A nanobody against a thioredoxin family protein

A glutamate projected from a helix of the target, a thioredoxin family protein from an Actinomycetes bacterium, between a largely hydrophobic patch and an acidic loop. This was the site of a designed nanobody. All structures and outcomes described here were computed, and none was measured.

Target sequence: MRIELLYWDGCPSHPEALALLEDVMRSLEIDEPVSVVEVTSDADAHRLAFPGSPTIRVDGHDVDPIGSNGRPALTCRIYRTPEGKISPVPSRRQVEEALR

Starting nanobody, numbered sequentially along the chain: QVQLQESGGGLVQAGGSLRLSCAASERTFSKYSVGWFRQAPGREREFLAQILGFTDTPYYAESVKDRTTISRDNAKNTVYLEMNNLNADDTGIYFCAAKQTVTGTRISFYDYWGQGTQVTVSS

The predicted pose of the binder on its target:
């Protein structure tokens, strides 16, 4: 299992996304390393198909595939809570389903 | 290259506490996950605790979680291990280690290791 968190330092939410990922992995008893990748240039964003910060991938698959279809860019990503509110990080359910 | 140096070992009475430090040479040390391991005489190196890069989330081995605290001072590039209520089974060489990935506690995930500091618990 290959788990990645990609971020751009211009968006402050990747520690929160990482905390969520760590907590879900612990609850599922997944003892695998997470690679944290800083995306620093538009060229790297295109090369990595980076849709915005933060991005979580499991075995190359985005935890929110519909939200990942935008142009690669150094930008902040928008997720939604189950209640429909704006969130800077994926929902817990999205992360759980990606790790199963 | 990250260079790690443990300090704070020595002789401790049973029931006492230890406080170990792991100082690092790397300015971006806050992005590294840091683990503490120990090796008792005649035994394999065992995981004790990990503090994750970026979030400083602690994780503890089940056998020590009720008496152990790991923490980090990013301004000093230093990670600390405090363990209370020591007994003779806590005698051994204590190592800090670092990796650039977060999560995962297996010894093979850690790339950089300190030289170790001896802790001896007397009865």
């Amino acid at each position: 299992m290959r788990i990645e968190l990609l971020y751009w330092d211009g968006c402050p939410s990747h520690p929160e996304a990482l905390a969520l990922l760590e907590d879900v992995m612990r609850s599922l008893e997944i003892d695998e390393p997470v690679s944290v990748v800083e995306v620093t240039s538009d060229a790297d964003a295109h090369r990595l198909a980076f849709p915005g910060s933060p991005t979580i991938r499991v075995d190359g698959h985005d935890v929110d595939p519909i939200g990942s279809n935008g142009r690669p860019a150094l930008t902040c990503r928008i997720y939604r809570t189950p209640e429909g509110k704006i969130s800077p990080v994926p929902s817990r359910r999205q992360v759980e389903e990606a790790l199963r | 290259q990250v260079q790690l140096q443990e300090s704070g070992g020595g002789l401790v009475q049973a029931g006492g506490s230890l406080r170990l430090s792991c100082a690092a040479s790397e300015r971006t040390f806050s992005k590294y996950s840091v683990g503490w391991f120990r090796q008792a005489p005649g035994r394999e190196r065992e995981f004790l605790a990990q503090i994750l890069g970026f979030t400083d989330t602690p994780y503890y081995a089940e056998s020590v979680k009720d008496r152990t605290t790991i923490s980090r001072d990013n301004a000093k590039n230093t990670v600390y291990l405090e363990m209370n209520n020591l007994n003779a089974d806590d005698t051994g060489i204590y190592f800090c280690a670092a990796k650039q990935t977060v999560t995962g506690t297996r010894i093979s995930f850690y790339d950089y290791w300190g030289q170790g500091t001896q802790v001896t618990v007397s009865s």

That glutamate, target E22, initially formed hydrogen bonds with T55 and T57 of the binder's CDR2. Binder F54 lay on the patch of target Y7, H14, L18 and V36, while CDR3 followed the target loop from D31 to V34.

The first candidate, G53R in CDR2, had lower predicted affinity than the start. The glycine had only grazed target L18, and with arginine the complex could not be placed reliably. The loop may have lacked room for a side chain.

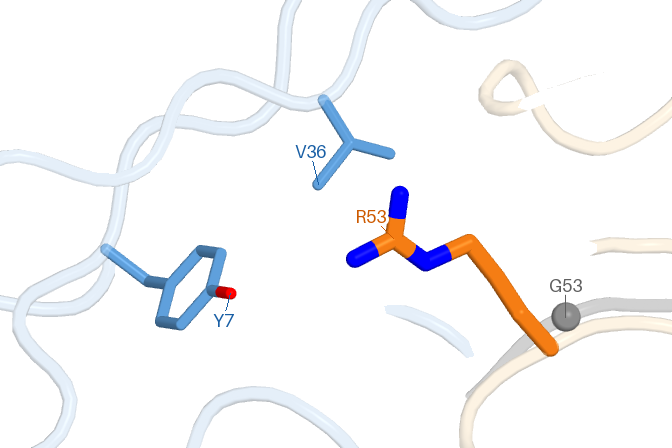
G53R is shown near target Y7 and V36, with the old residue in gray, the new in orange and the target's residues in blue. Throughout, dashed lines are the polar contacts of just the one model drawn; the text follows the consensus of the predictions, so the two can differ.

T101I+V102I, in CDR3, made predicted binding far weaker. Binder T101 had rested on target P33 and V34, while V102 touched target L18, V34 and V36 and paired with the V34 backbone. No dependable pose remained. Extra bulk may have disturbed that pairing, though either mutation could have been responsible.

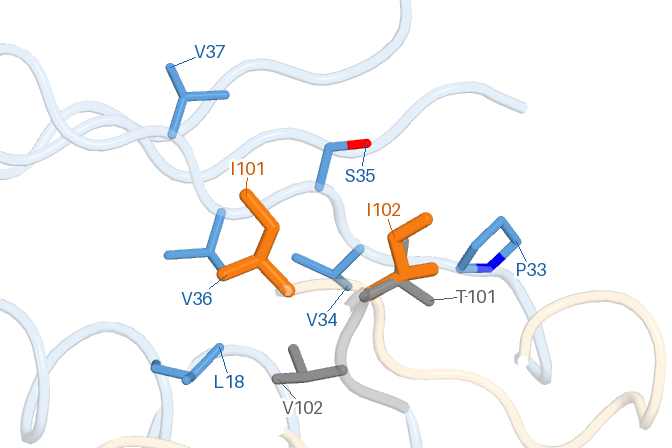
T101I+V102I is shown with target L18, P33, V34, S35, V36 and V37.

R106L, also in CDR3, was strongly disfavored by the calculation. The arginine had formed a salt bridge with target E32 and a hydrogen bond to the backbone of target D31. A leucine side chain could supply neither, which probably explained the loss of a defined pose.

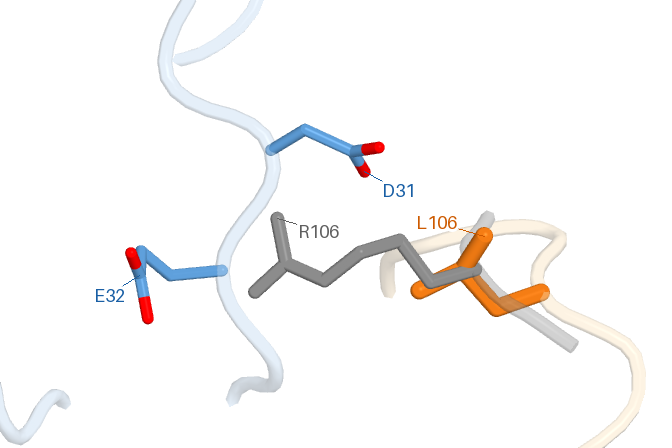
R106L appears beside target D31 and E32.

With T57S+T105K, spanning CDR2 and CDR3, predicted affinity was much lower. Binder T57 had hydrogen-bonded to target E22, and binder T105 had held target D31 through both backbone and side chain. The variant's placement was uncertain. Serine kept a hydroxyl whereas lysine did not, but their effects were not separated.

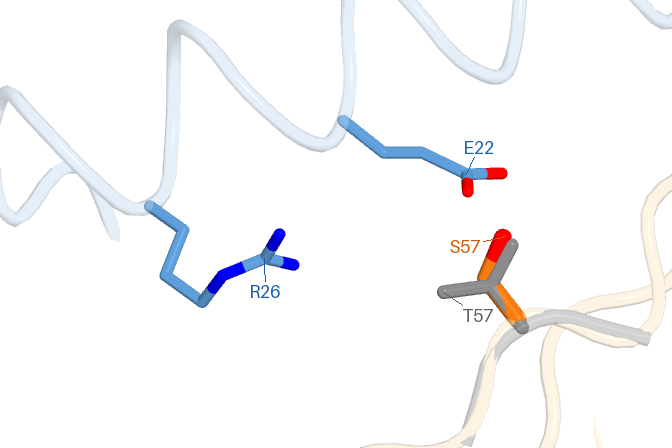
T57S is laid onto the earlier pose, near target E22 and R26.

F54L+F109M, in the same two loops, gave far weaker predicted binding. Binder F54 had covered the hydrophobic patch and F109 had lain against target P33. No convincing complex emerged, suggesting that a flexible aliphatic chain was a poor substitute for at least one ring.

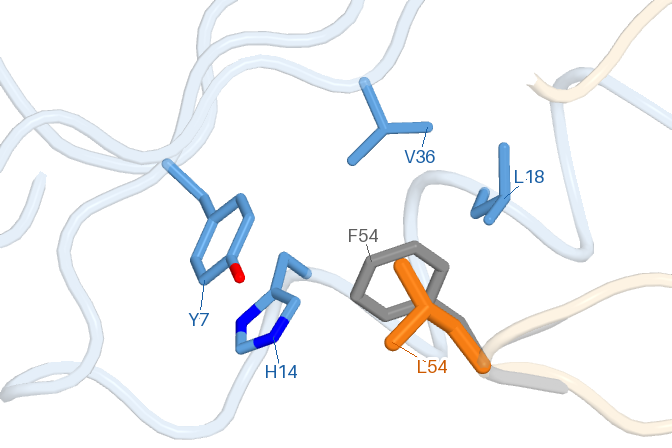
F54L is overlaid on the earlier pose with target Y7, H14, L18 and V36.

The calculation heavily disfavored G53D. The glycine's faint contact with target L18 again gave way to an unresolved pose. Since both charges had failed, this CDR2 position probably depended on glycine's small size or backbone freedom.

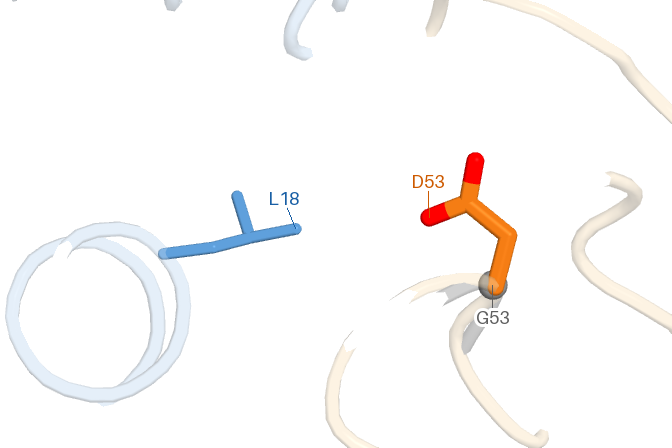
G53D is laid onto the earlier pose beside target L18.

For I107E, in CDR3, predicted affinity was higher, and this candidate became the running best. Neither residue made steady contact with the target, and binder F54 lost its contact with target H14. The contacts did not explain the gain.

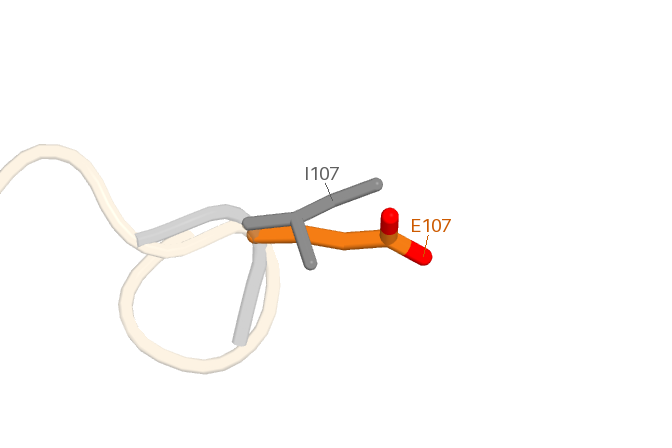
I107E is shown with no target residue close enough to draw.

R106P made predicted binding much weaker than that of the new running best. The arginine by then only brushed target D31 and E32, yet proline left no reliable pose. It may have distorted CDR3, besides removing a positive charge near the acidic loop.

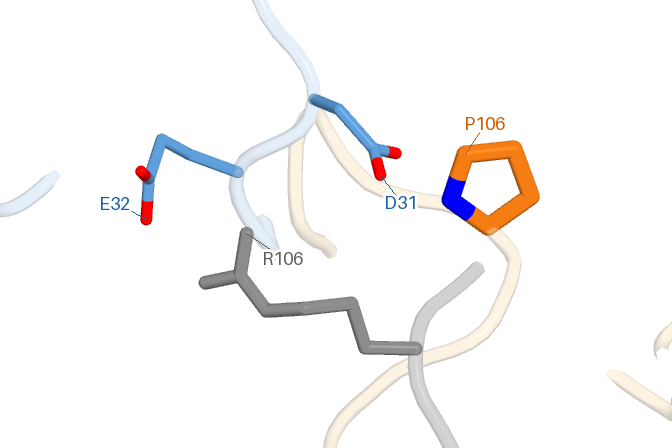
R106P is overlaid on the earlier pose near target D31 and E32.

F54W+T103K was strongly disfavored by the calculation. Binder F54 had touched target L18 and V36, while T103 in CDR3 lay against target E22 and hydrogen-bonded to the target backbone at E32. Both replacements were larger, and without a trustworthy pose this candidate alone could not show which did the harm.

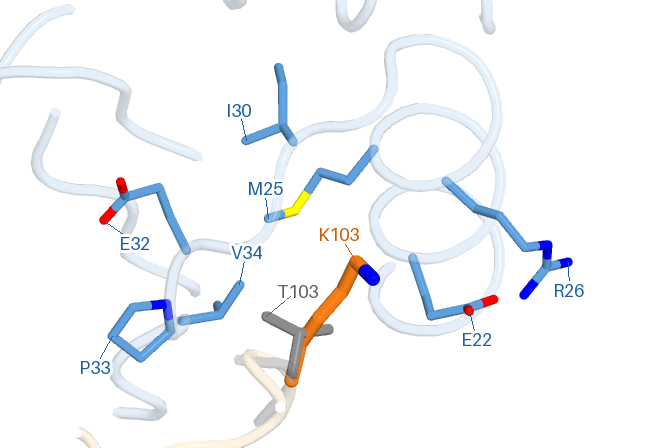
T103K appears among target E22, M25, R26, I30, E32, P33 and V34.

Predicted affinity was far lower for P58V+T101D. Binder P58, in CDR2, had scarcely reached target R26, whereas T101 sat against target P33 and V34. The variant found no clear placement. A carboxylate beside the acidic loop was a plausible cause, as was a change in the shape of CDR2.

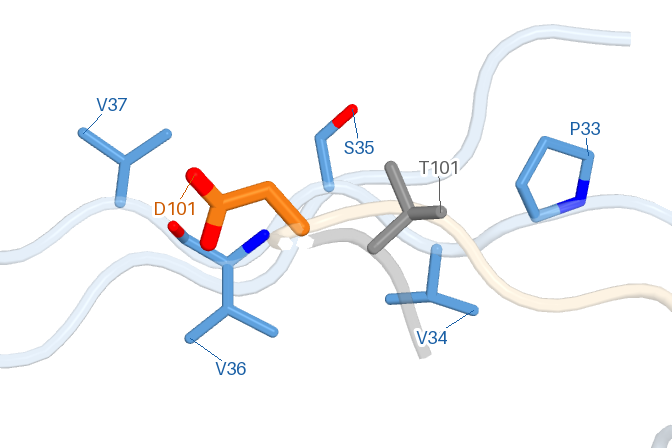
T101D is laid onto the earlier pose with target P33, V34, S35, V36 and V37.

T28N, in CDR1, left predicted affinity essentially unchanged and was not kept. Neither side chain engaged the target steadily, consistent with a position outside the interface.

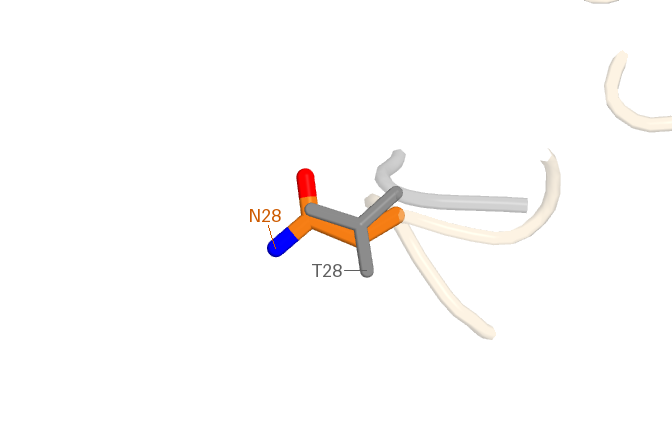
T28N is shown with no target residue within drawing distance.

F54W+F109Y gave stronger predicted binding and became the running best. Tryptophan kept the contacts with target L18 and V36 and also reached Y7 and H14. Tyrosine stayed on target P33 and added a hydrogen bond to the backbone of target D31. Meanwhile, binder V102 traded target V36 for E22. Neither mutation could be credited alone, but the tolerance of tryptophan here pointed to lysine as the likelier problem in F54W+T103K.

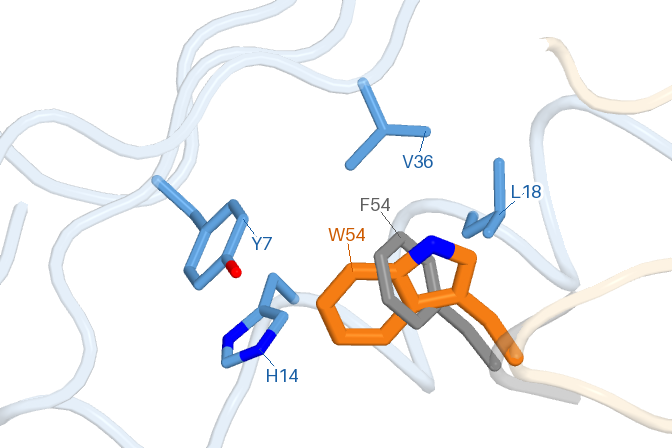
F54W is shown against target Y7, H14, L18 and V36.

With K31P, in CDR1, predicted affinity was much lower. The lysine had only skimmed target Y7, proline made no lasting contact, and binder V102 parted from target E22. These small changes hardly accounted for the result, although proline may have strained the loop.

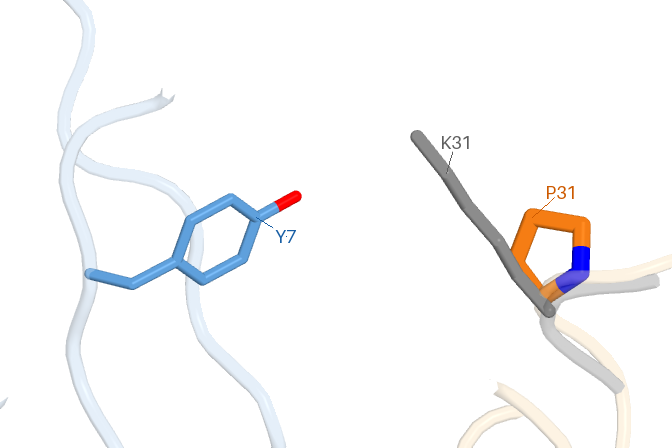
K31P appears near target Y7.

The calculation favored W54F+T57I, which was carried forward. The restored phenylalanine touched the same patch residues as tryptophan. Isoleucine gave up the hydrogen bond to target E22 and settled against target A19, while binder T55 left target L18 and E22 for P15. Binder K31 regained a salt bridge with target E38, and binder V102 regained packing against target V34. Nonpolar contact along the helix may have offset the lost hydrogen bonds, though neither mutation was tested alone.

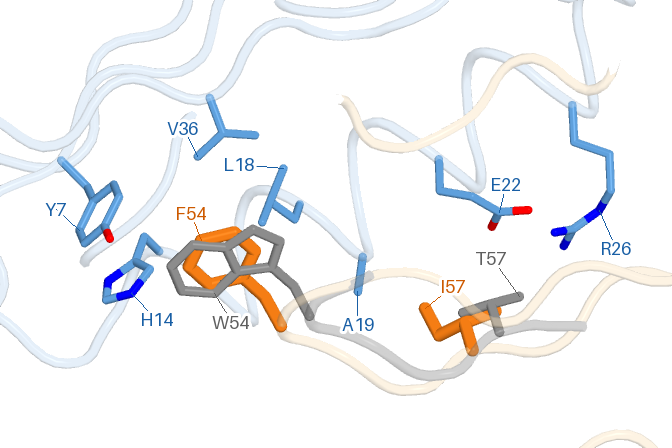
W54F+T57I is shown with target Y7, H14, L18, A19, E22, R26 and V36.

K31V made predicted binding far weaker. The lysine's salt bridge to target E38 disappeared, and valine made no steady contact in its place. Together with the proline result, this suggested a need for a long, positively charged side chain.

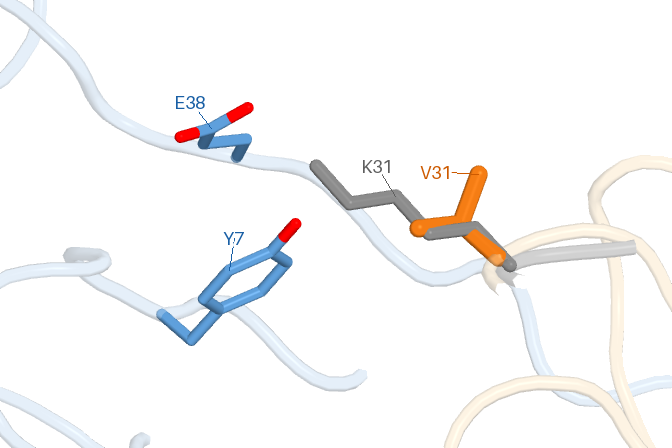
K31V appears beside target Y7 and E38.

I57A+G104I was heavily disfavored by the calculation. Binder I57 had leaned on target A19, and G104 in CDR3 had lightly touched target D31, E32 and P33. No secure pose was found. Lost packing on the helix, crowding at the loop, or both could have been responsible.

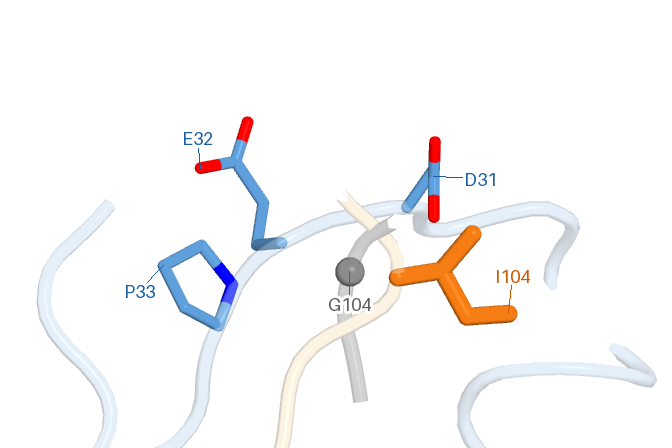
G104I is overlaid on the earlier pose with target D31, E32 and P33.

Y109E led to much lower predicted affinity. Glutamate still touched target P33 but lacked tyrosine's hydrogen bond to the target D31 backbone, and binder T105 also lost its bonds to D31. New helix contacts by binder T55 and I57 did not compensate. Repulsion from the acidic loop and loss of the ring were likely contributors.

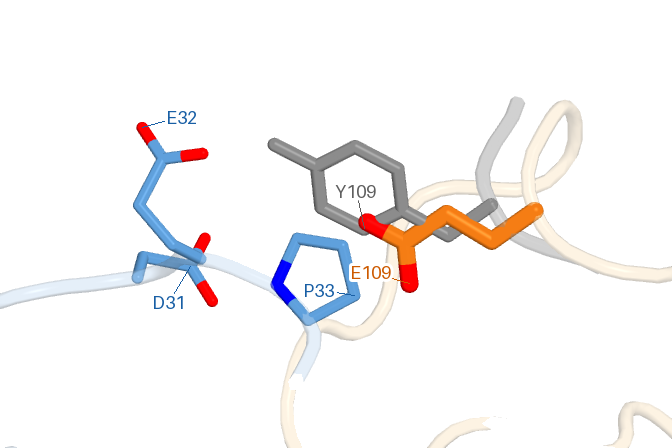
Y109E is shown near target D31, E32 and P33.

For T103H, predicted binding was stronger, and the mutation was kept. Threonine had touched target E22 and bonded to the target backbone at E32. Histidine lay against target E22, M25, R26 and D31, with hydrogen bonds to E22 and the I30 backbone. Binder I57 also reached target E22, although Y109 lost its bond to target D31. The imidazole ring probably offered a combination of flat surface and directed hydrogen bonds that threonine and lysine lacked.

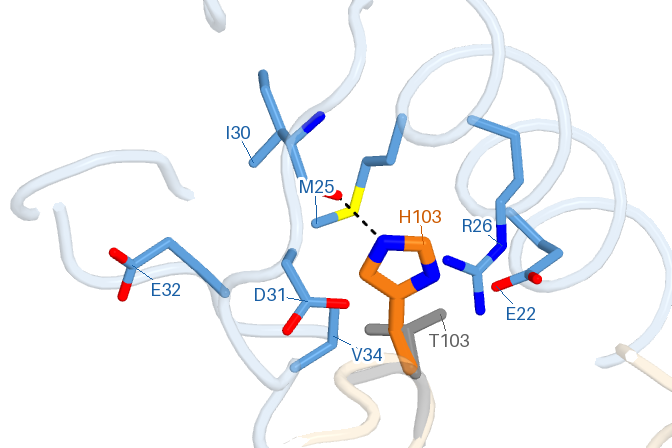
T103H appears among target E22, M25, R26, I30, D31, E32 and V34.

The best design overall carried T57I+T103H+I107E+F109Y. Its predicted affinity was far higher than that of the start, and its interface was modelled with confidence.

Final nanobody: QVQLQESGGGLVQAGGSLRLSCAASERTFSKYSVGWFRQAPGREREFLAQILGFTDIPYYAESVKDRTTISRDNAKNTVYLEMNNLNADDTGIYFCAAKQTVHGTRESYYDYWGQGTQVTVSS

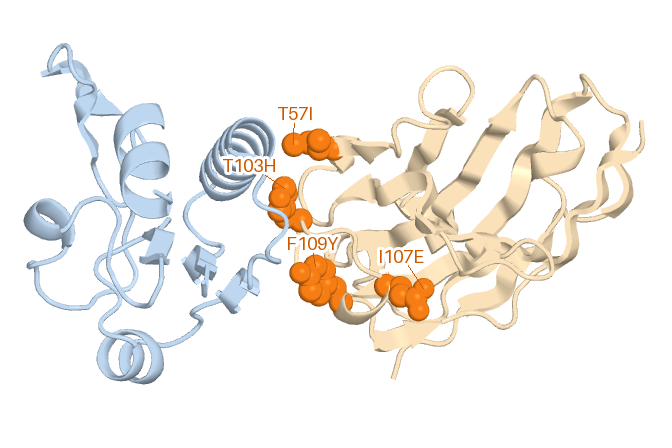
The final complex is shown with the target in pale blue, the binder in pale orange and the side chains that differ from the start as orange spheres.

The predictions favored a binder with an aromatic ring at position 54 over the hydrophobic patch, isoleucine at 57 along the helix, and histidine at 103 bonded to target E22. Along the target loop, they favored compact binder residues T101 and V102, with the backbone pairing to target V34 intact. Binder T105 and R106 held target D31, an aromatic residue at 109 covered target P33, and binder K31 paired with target E38. Glutamate at binder position 107 helped for no evident reason.

The changes to avoid in the binder were charged replacements for G53, loss of the basic side chains at 31 and 106, and an acid at 109. Lysine at 103 or 105, aspartate at 101, and added bulk at 101, 102 or 104 were also suspect, although each was disfavored only as part of a pair.